# An antibody Fv against a Caulobacterales NTF2 family protein

The site on this nuclear transport factor 2 family protein from Caulobacterales poses a problem of mixed chemistry. Its helices and strands form a pocket where greasy side chains lie among histidines and tyrosines, with charges of both signs nearby. A binder has to cover the nonpolar surface while finding partners for the polar groups it buries.

All structures and outcomes here are in silico predictions from a model of the interface, not measurements.

Target: MPDALLDQLKSRAEITEVVLAYVRGIDRCDEALLRSCFHPDARHKHGGFEGLSSDFCGRAMEICRGVVSTHHQLGPVSIDLRGEIAFTETYFTAHHRFGPTPPAGGRAHEDRFMGGRYIDRFERRDGVWKIAQRTGVNDWLRYEASADGGFWDGPADQRGRRDESDPVYSR

Starting Fv: VH: QVQLQQPGAELVMPGASVKLSCKASGYVLKYAKMHWVKQRPGEGLEWIGEIELSNGKTNDNQKFKGKATLTVDKSSSTAYMQLSSLTSEDSAVYYCAREKLSLFLPDQIYYWGQGTSVTVSS VL: DIQMTQSPSSLSASLGGKVTITCKASQDIDNNLAWYQHKPGKGPRLLIHYASVLLPGIPSRFSGSGSGRDYSFSISNLEPVDIATYYCLQAYSGYTFGAGTKLELK

Predicted starting complex, target first:
């Protein structure tokens, strides 16, 4: 059935865009974008948190606005599409930069590197694919002092921004 | 930077109650929990309980049920612990401690107050 | 309720030496184990979480290991600033501190 195949391909593309929107929402502190990834009743379990995804989003924004930067890199989204439901597995690696150090005689920033997977159940409701359940799994973690050779001493406009001034919003 | 401010000392009568305060400075973290910890002279640390700052929900060590009551005033970023029916066993240093939130790992009890020394006089 | 058995209760060691402290949980706690340093007049300081992950700014001479019920904490190349009481903390179900280990220099 050509129409059924086209719908399947479109659904896979839409699901992939939701996972991509999630990491932009986190990395750019874009709360509206982050919340748009989840159905209103979506459930969430990651890093000791368990509850509604809407509460996770508020928590995530509080964390993200309290750190220097985040960067999430995704692997391909593995999609098992079953009609109006899909199950996905997406590998991620992430970097979180914490806390400024004083410039004079200062200590390096904290860098946290981690890898894991997003294991999601998607549902299509009223023609829209969103996450209904997310389970995050951590596979590894590494902490270290910053070793970035003075990158943060450079002009701020050479770095990704965590608000609407990021170039992704002005294209 | 989160800092926790506690009164230095409290002198109280047996049988009375005392309400210990812990005021957070810096930005308010609605989703972080506040923990309370007891240390008697010459003894180790003992977890009393936790309170979610966003909704006031508590999780208490059963040993302190009926002894310690945890509350929060969201508007002032102040957590409270009331100790009731005080005895000499309640003479201790009481710490408040706050979580550092994490997206990927369980939150960590990371920020600590300097402690309030409670002395129950005979 | 999860019980934590920490040993020894006290240690004496020489500068530059190595010490090891252990904690045993009454059940599997799946690496939900932290190590704290506590000095008089100050609040405790988190050194290690998730059994083995050093906090930033903590010297690499501190280390943690273990899994399941059995966890270890070590300090190598002891310095005078390491004089303190050390506690493990389980965070798997509620929170339980070990009884503590008081470290003194010979």
């Amino acid at each position: 059935m050509p129409d059924a195949l086209l719908d399947q391909l479109k659904s896979r593309a839409e699901i992939t865009e939701v996972v991509l929107a999630y990491v932009r929402g986190i990395d750019r502190c874009d709360e509206a974008l982050l919340r748009s990834c989840f159905h209103p009743d979506a459930r969430h379990k990651h890093g000791g948190f368990e509850g509604l995804s809407s509460d996770f989003c508020g928590r995530a924004m509080e964390i993200c606005r309290g750190v220097v930067s985040t960067h999430h890199q995704l692997g391909p989204v593995s999609i098992d599409l079953r009609g109006e439901i899909a199950f996905t597995e997406t590998y991620f690696t992430a970097h979180h930069r914490f806390g400024p150090t004083p410039p004079a005689g200062g200590r390096a920033h904290e860098d946290r590197f981690m890898g894991g997977r997003y294991i999601d159940r998607f549902e299509r409701r009223d023609g829209v694919w969103k996450i209904a359940q997310r389970t995050g799994v951590n596979d590894w973690l590494r902490y270290e002092a910053s070793a970035d050779g003075g990158f943060w001493d450079g002009p701020a406009d050479q770095r990704g921004r965590r608000d609407e001034s990021d170039p992704v919003y002005s294209r | 930077q989160v800092q926790l401010q506690q009164p230095g000392a409290e002198l109280v009568m047996p049988g009375a109650s005392v309400k210990l305060s812990c005021k957070a400075s810096g930005y308010v973290l609605k989703y972080a929990k506040m923990h309370w910890v007891k240390q008697r002279p010459g003894e180790g640390l003992e977890w009393i309980g936790e309170i979610e700052l966003s909704n006031g929900k508590t999780n208490d060590n059963q040993k302190f049920k009926g002894k310690a009551t945890l509350t929060v005033d969201k508007s002032s970023s102040t957590a409270y612990m009331q100790l009731s029916s005080l005895t000499s066993e309640d003479s201790a240093v009481y710490y408040c401690a706050r979580e550092k939130l994490s997206l990927f790992l369980p939150d960590q009890i990371y920020y600590w107050g300097q402690g309030t020394s409670v002395t129950v006089s005979s | 309720d999860i019980q934590m058995t920490q040993s020894p209760s006290s240690l004496s060691a020489s500068l530059g030496g190595k010490v090891t402290i252990t904690c045993k949980a009454s059940q599997d706690i799946d690496n939900n184990l932290a190590w704290y340093q506590h000095k008089p007049g100050k609040g405790p300081r988190l050194l290690i979480h998730y059994a083995s992950v050093l906090l930033p700014g903590i010297p690499s001479r501190f280390s943690g290991s273990g899994s399941g019920r059995d966890y270890s904490f070590s300090i190598s190349n002891l310095e005078p600033v390491d004089i303190a009481t050390y506690y493990c903390l389980q965070a798997y179900s509620g929170y339980t501190f070990g009884a503590g280990t008081k470290l003194e220099l010979k």

Numbering is sequential along each chain, and binder residues are marked heavy or light. Each variant is built on the incumbent, the best design so far, and compared with it.

## CDR-H3 and the pocket

Modeling suggests that, upon heavy L101V, the binder loses affinity for the target. The leucine rests against target I63, on a helix, whereas the valine variant has no reliable pose. The shorter, β-branched side chain may not reach its partner.

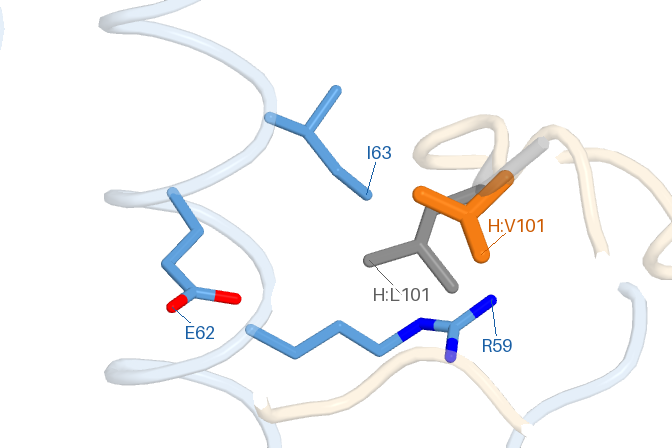
Heavy L101V near target R59, E62 and I63, with the old side chain gray, the new one orange and target residues blue. Each close-up shows one of several predicted models, with close polar atoms joined by dashes; the discussion ignores those that don't recur across predictions.

According to the structural model, heavy L103S with light L55H decreases binding. Heavy L103 nestles among target F56, A60, I63 and H96, while light L55, in CDR-L2, only grazes target R112 and Y143. The variant cannot be placed with confidence. A small polar serine on that largely nonpolar patch is the likelier cause, though the pair is not separated.

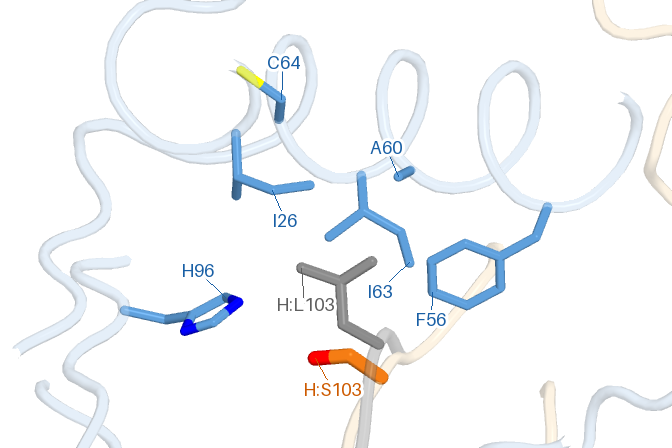
Heavy L103S with target I26, F56, A60, I63, C64 and H96.

Once heavy F104S and light L54R are made, the binder is expected to grip about as tightly as the incumbent, which stays. The phenylalanine fills the pocket against target H46, H72, F92, A94, H96 and M114. Serine keeps only the H46 contact and the backbone hydrogen bond to target N138, and heavy L103 leaves target F56. Light position 54 skims target Y143 before and after, while light L55 now packs there. The contacts do not explain why losing so much packing costs so little.

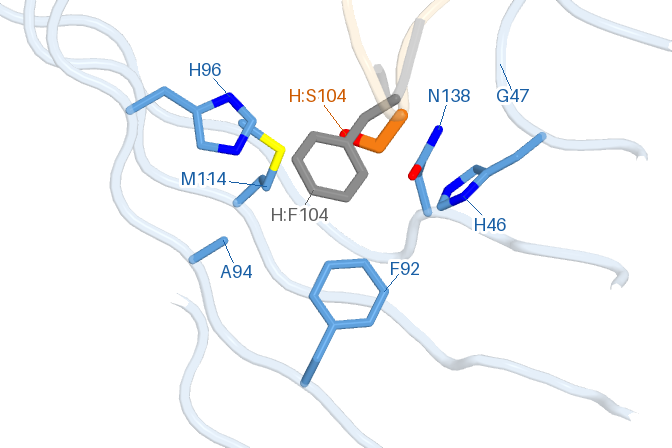
Heavy F104S with target H46, G47, F92, A94, H96, M114 and N138.

The heavy Y31D, heavy F104V variant is a drop, predicted to bind far worse. Heavy Y31, in CDR-H1, lies across target G58, R59 and E62, its backbone hydrogen-bonded to E62. No credible pose remains. Aspartate removes that ring and brings a negative charge near the glutamate. Since the serine variant tolerates losing the heavy F104 ring, pocket filling alone is an unlikely explanation.

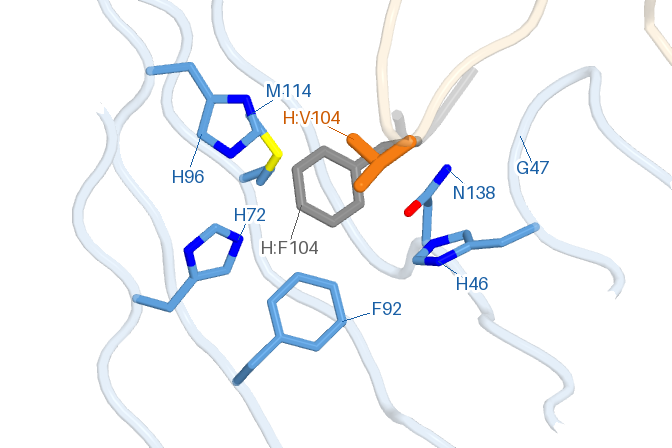
Heavy F104V with target H46, G47, H72, F92, H96, M114 and N138.

## The rim and CDR-L2

Modeling suggests that, upon heavy D107Q and light L55D, the binder loses much of its affinity. Heavy D107 forms a salt bridge with target R59, which neutral glutamine cannot reproduce, and light L55D puts a charge at the edge of the interface. With no dependable pose, their shares of the loss are unknown.

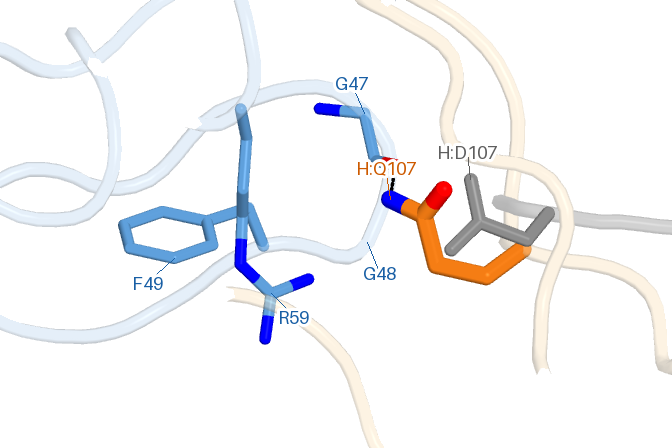
Heavy D107Q with target G47, G48, F49 and R59.

According to the structural model, heavy Q108E with light P56K weakens binding. Heavy Q108 sits just within reach of target R112 and Y143, and light P56 packs against target E110 and Y143. The variant's placement is uncertain. Lysine might seem a good match for that glutamate, but it gives up proline's compact, rigid ring.

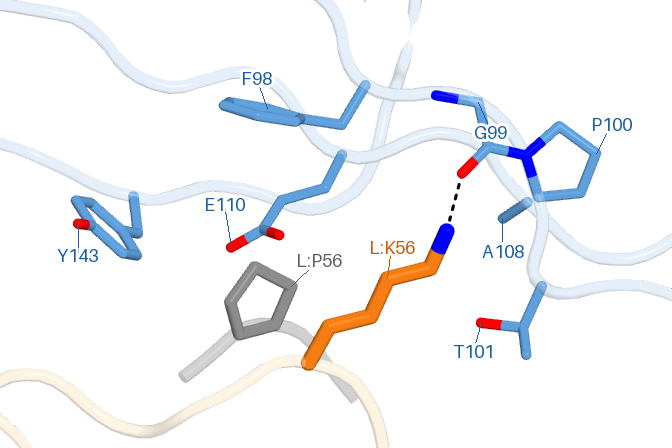
Light P56K with target F98, G99, P100, T101, A108, E110 and Y143.

With light L55I, the predicted grip is about as tight as the incumbent's, and the mutation is not kept. The isoleucine brushes target E110 instead of R112 and Y143. Heavy L101 gains packing on target E62, and light P56 on target F98. Meanwhile heavy K100 loses both its salt bridge to target E110 and its unfavorable proximity to target R112, and heavy S102 loses a backbone hydrogen bond to target R59. These changes appear to cancel.

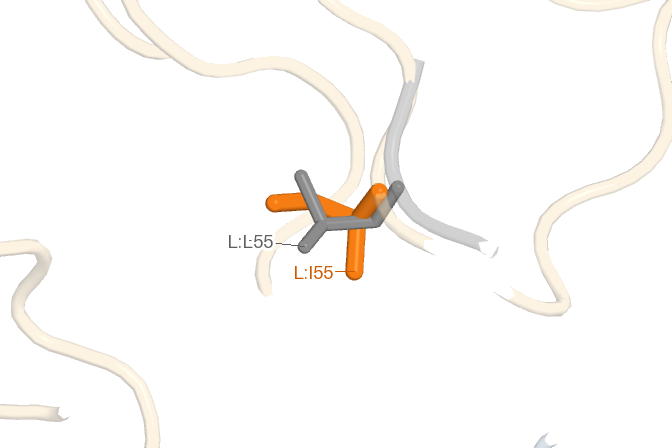
Light L55I, with the old binder laid onto the new pose and no target residue close enough to draw.

## The helix face and nearby charges

The heavy L101N variant is a drop, with weaker predicted binding. The leucine's contact with target I63 gives way to an unresolved pose. Asparagine is near leucine in size but polar, so together with the valine result this suggests a need for both reach and hydrophobicity.

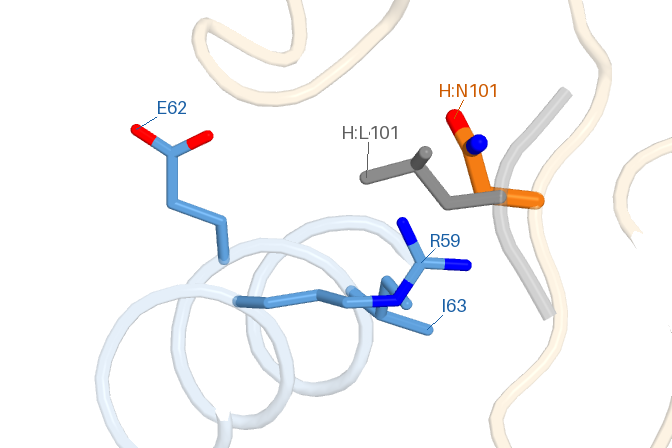
Heavy L101N with target R59, E62 and I63.

Modeling suggests that, upon heavy L29G and heavy Q108E, the binder gains affinity, making this the incumbent. Glycine gives up most of the leucine's contact with target E62, which heavy L101 now packs against. Heavy E108 turns a glancing contact into a salt bridge with target R112. That pairing plausibly helps, but Q108E also appears in the weaker light P56K variant, and neither mutation is tested alone.

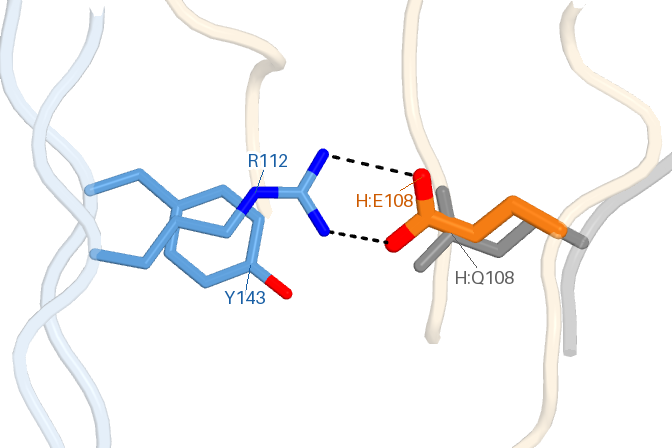
Heavy Q108E with target R112 and Y143.

According to the structural model, heavy R98G with heavy D107G reduces binding. In the incumbent, heavy R98 bridges to target E62 and heavy D107 to target R59. Neither glycine keeps a steady contact. Heavy L101 also slips off target E62, and heavy L103 off target I63, suggesting that these charges help hold CDR-H3 against the helix.

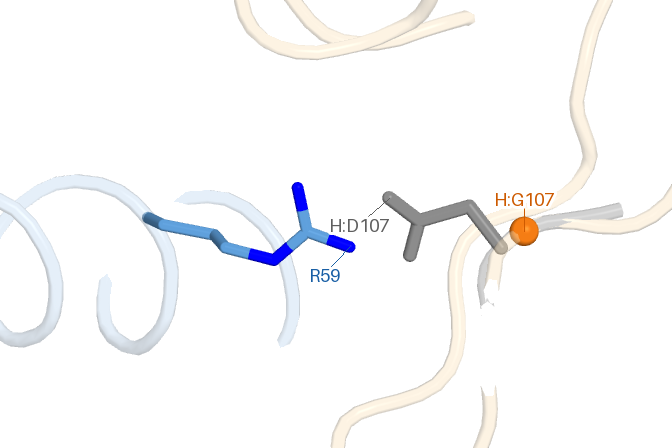
Heavy D107G with target R59.

Once heavy K100L and light P56D are made, the binder is expected to grip far more loosely. Leucine loses the lysine's salt bridge to target E110 and its packing on target F98. The pose shifts, and light D56 pairs with target R112 while sitting close to the like charge of target E110. Heavy E108 loses its own bridge to R112, and light H49 lets go of target Y143. The new ion pair seems poor compensation for the network it replaces.

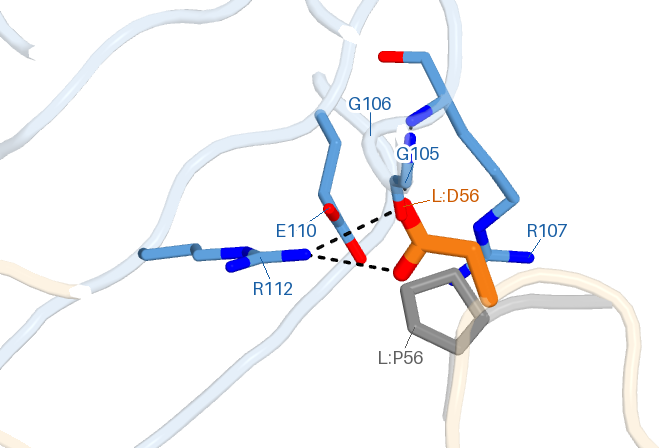
Light P56D, with the old binder laid onto the new pose, near target G105, G106, R107, E110 and R112.

## The CDR-H3 tip and CDR-H1

The heavy F104Y, heavy P106D variant is a keeper, predicted to bind better, and becomes the incumbent. Tyrosine retains aromatic packing and adds hydrogen bonds to target Y22, H72 and Y118, while its backbone bonds to target G47 as well as N138. Where proline only skims the target loop, aspartate hydrogen-bonds to the G48 backbone. Heavy S102 and L105 now engage target R112, and heavy E108 loses its bridge there. Satisfying the pocket's polar groups probably helps, although the two mutations share the credit.

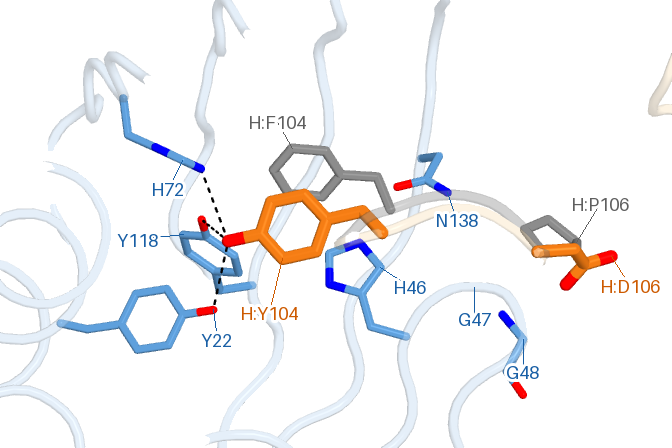
Heavy F104Y and P106D with target Y22, H46, G47, G48, H72, Y118 and N138.

Modeling suggests that, upon heavy L103P and heavy Y104D, affinity falls sharply. The leucine's helix packing and the tyrosine's hydrogen bonds give way to no trustworthy pose. Proline constrains the backbone, and aspartate would bury a charge among aromatic rings; either could be costly.

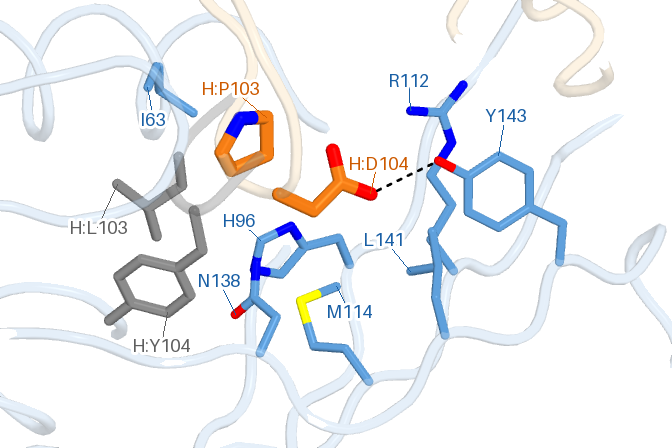
Heavy Y104D and L103P with target I63, H96, R112, M114, N138, L141 and Y143.

According to the structural model, heavy Y27K increases binding, and it joins the incumbent. The tyrosine, in CDR-H1, packs on target E62 and hydrogen-bonds to its backbone, while lysine makes no lasting contact. Longer-range attraction to the glutamate is conceivable, but the contacts do not account for the gain.

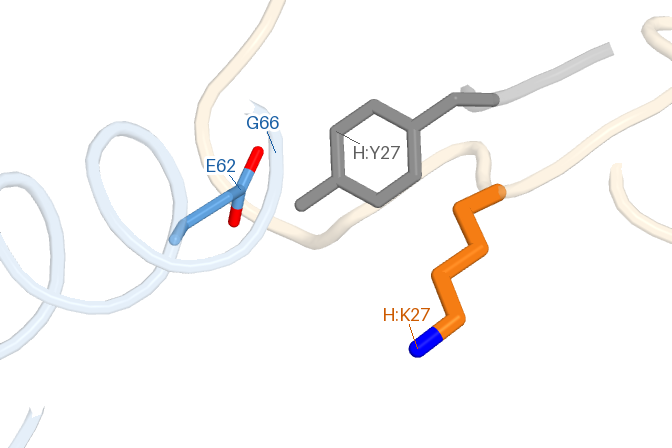
Heavy Y27K with target E62 and G66.

With heavy L103A and heavy Y110G, the predicted grip is far looser than the incumbent's. Alanine keeps target I63 but loses F56 and A60. Heavy S102 trades its hydrogen bond to target R112 for one to R59, and heavy Y104 loses its bonds to target Y22 and G47. Heavy Y110 only grazes target T101, and glycine loses even that. The leucine may seat the whole tip, though removing the tyrosine could also loosen the loop's base.

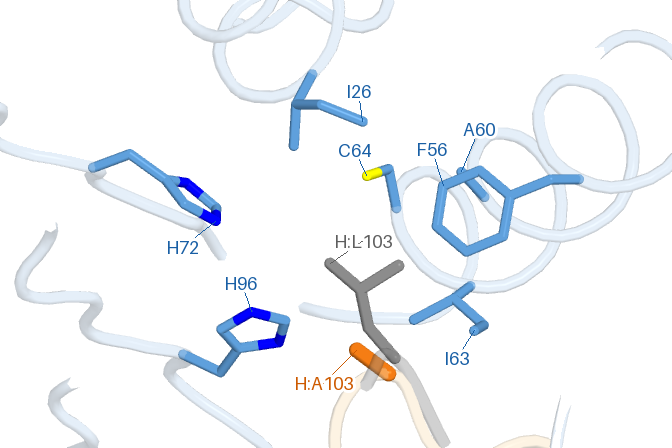
Heavy L103A with target I26, F56, A60, I63, C64, H72 and H96.

## What the target wants

The best design carries heavy Y27K, L29G, F104Y, P106D and Q108E, with the light chain unchanged. It is predicted to bind far better than the start, with a confidently modeled interface.

Final Fv: VH: QVQLQQPGAELVMPGASVKLSCKASGKVGKYAKMHWVKQRPGEGLEWIGEIELSNGKTNDNQKFKGKATLTVDKSSSTAYMQLSSLTSEDSAVYYCAREKLSLYLDDEIYYWGQGTSVTVSS VL: DIQMTQSPSSLSASLGGKVTITCKASQDIDNNLAWYQHKPGKGPRLLIHYASVLLPGIPSRFSGSGSGRDYSFSISNLEPVDIATYYCLQAYSGYTFGAGTKLELK

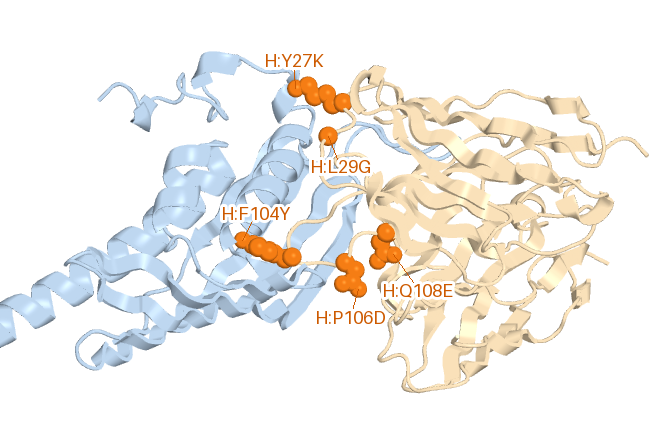
The final complex, with the target pale blue, the binder pale orange and side chains that differ from the start as orange spheres.

The predictions favor an interface carried by CDR-H3. Leucines suit heavy 101 and 103, against the helical surface around target I63, and heavy L105 covers target M114 and L141. Tyrosine at heavy 104, introduced together with aspartate at heavy 106, matches the pocket's mix of rings and hydrogen-bonding groups, while that aspartate engages the target G48 backbone.

Around this core, the predictions favor keeping heavy D107 opposite target R59, heavy Y31 along the helix, and light P56 against target E110 and Y143. Heavy R98 and K100 also seem worth retaining, though all five are changed only in pairs. Large hydrophobic side chains appear dispensable at heavy 27 and 29.

The modeled losses argue against shortening the leucines at heavy 101 and 103 or making them polar, burying an acid at heavy 104, stripping the loop's salt bridges, and putting a charge at light 56.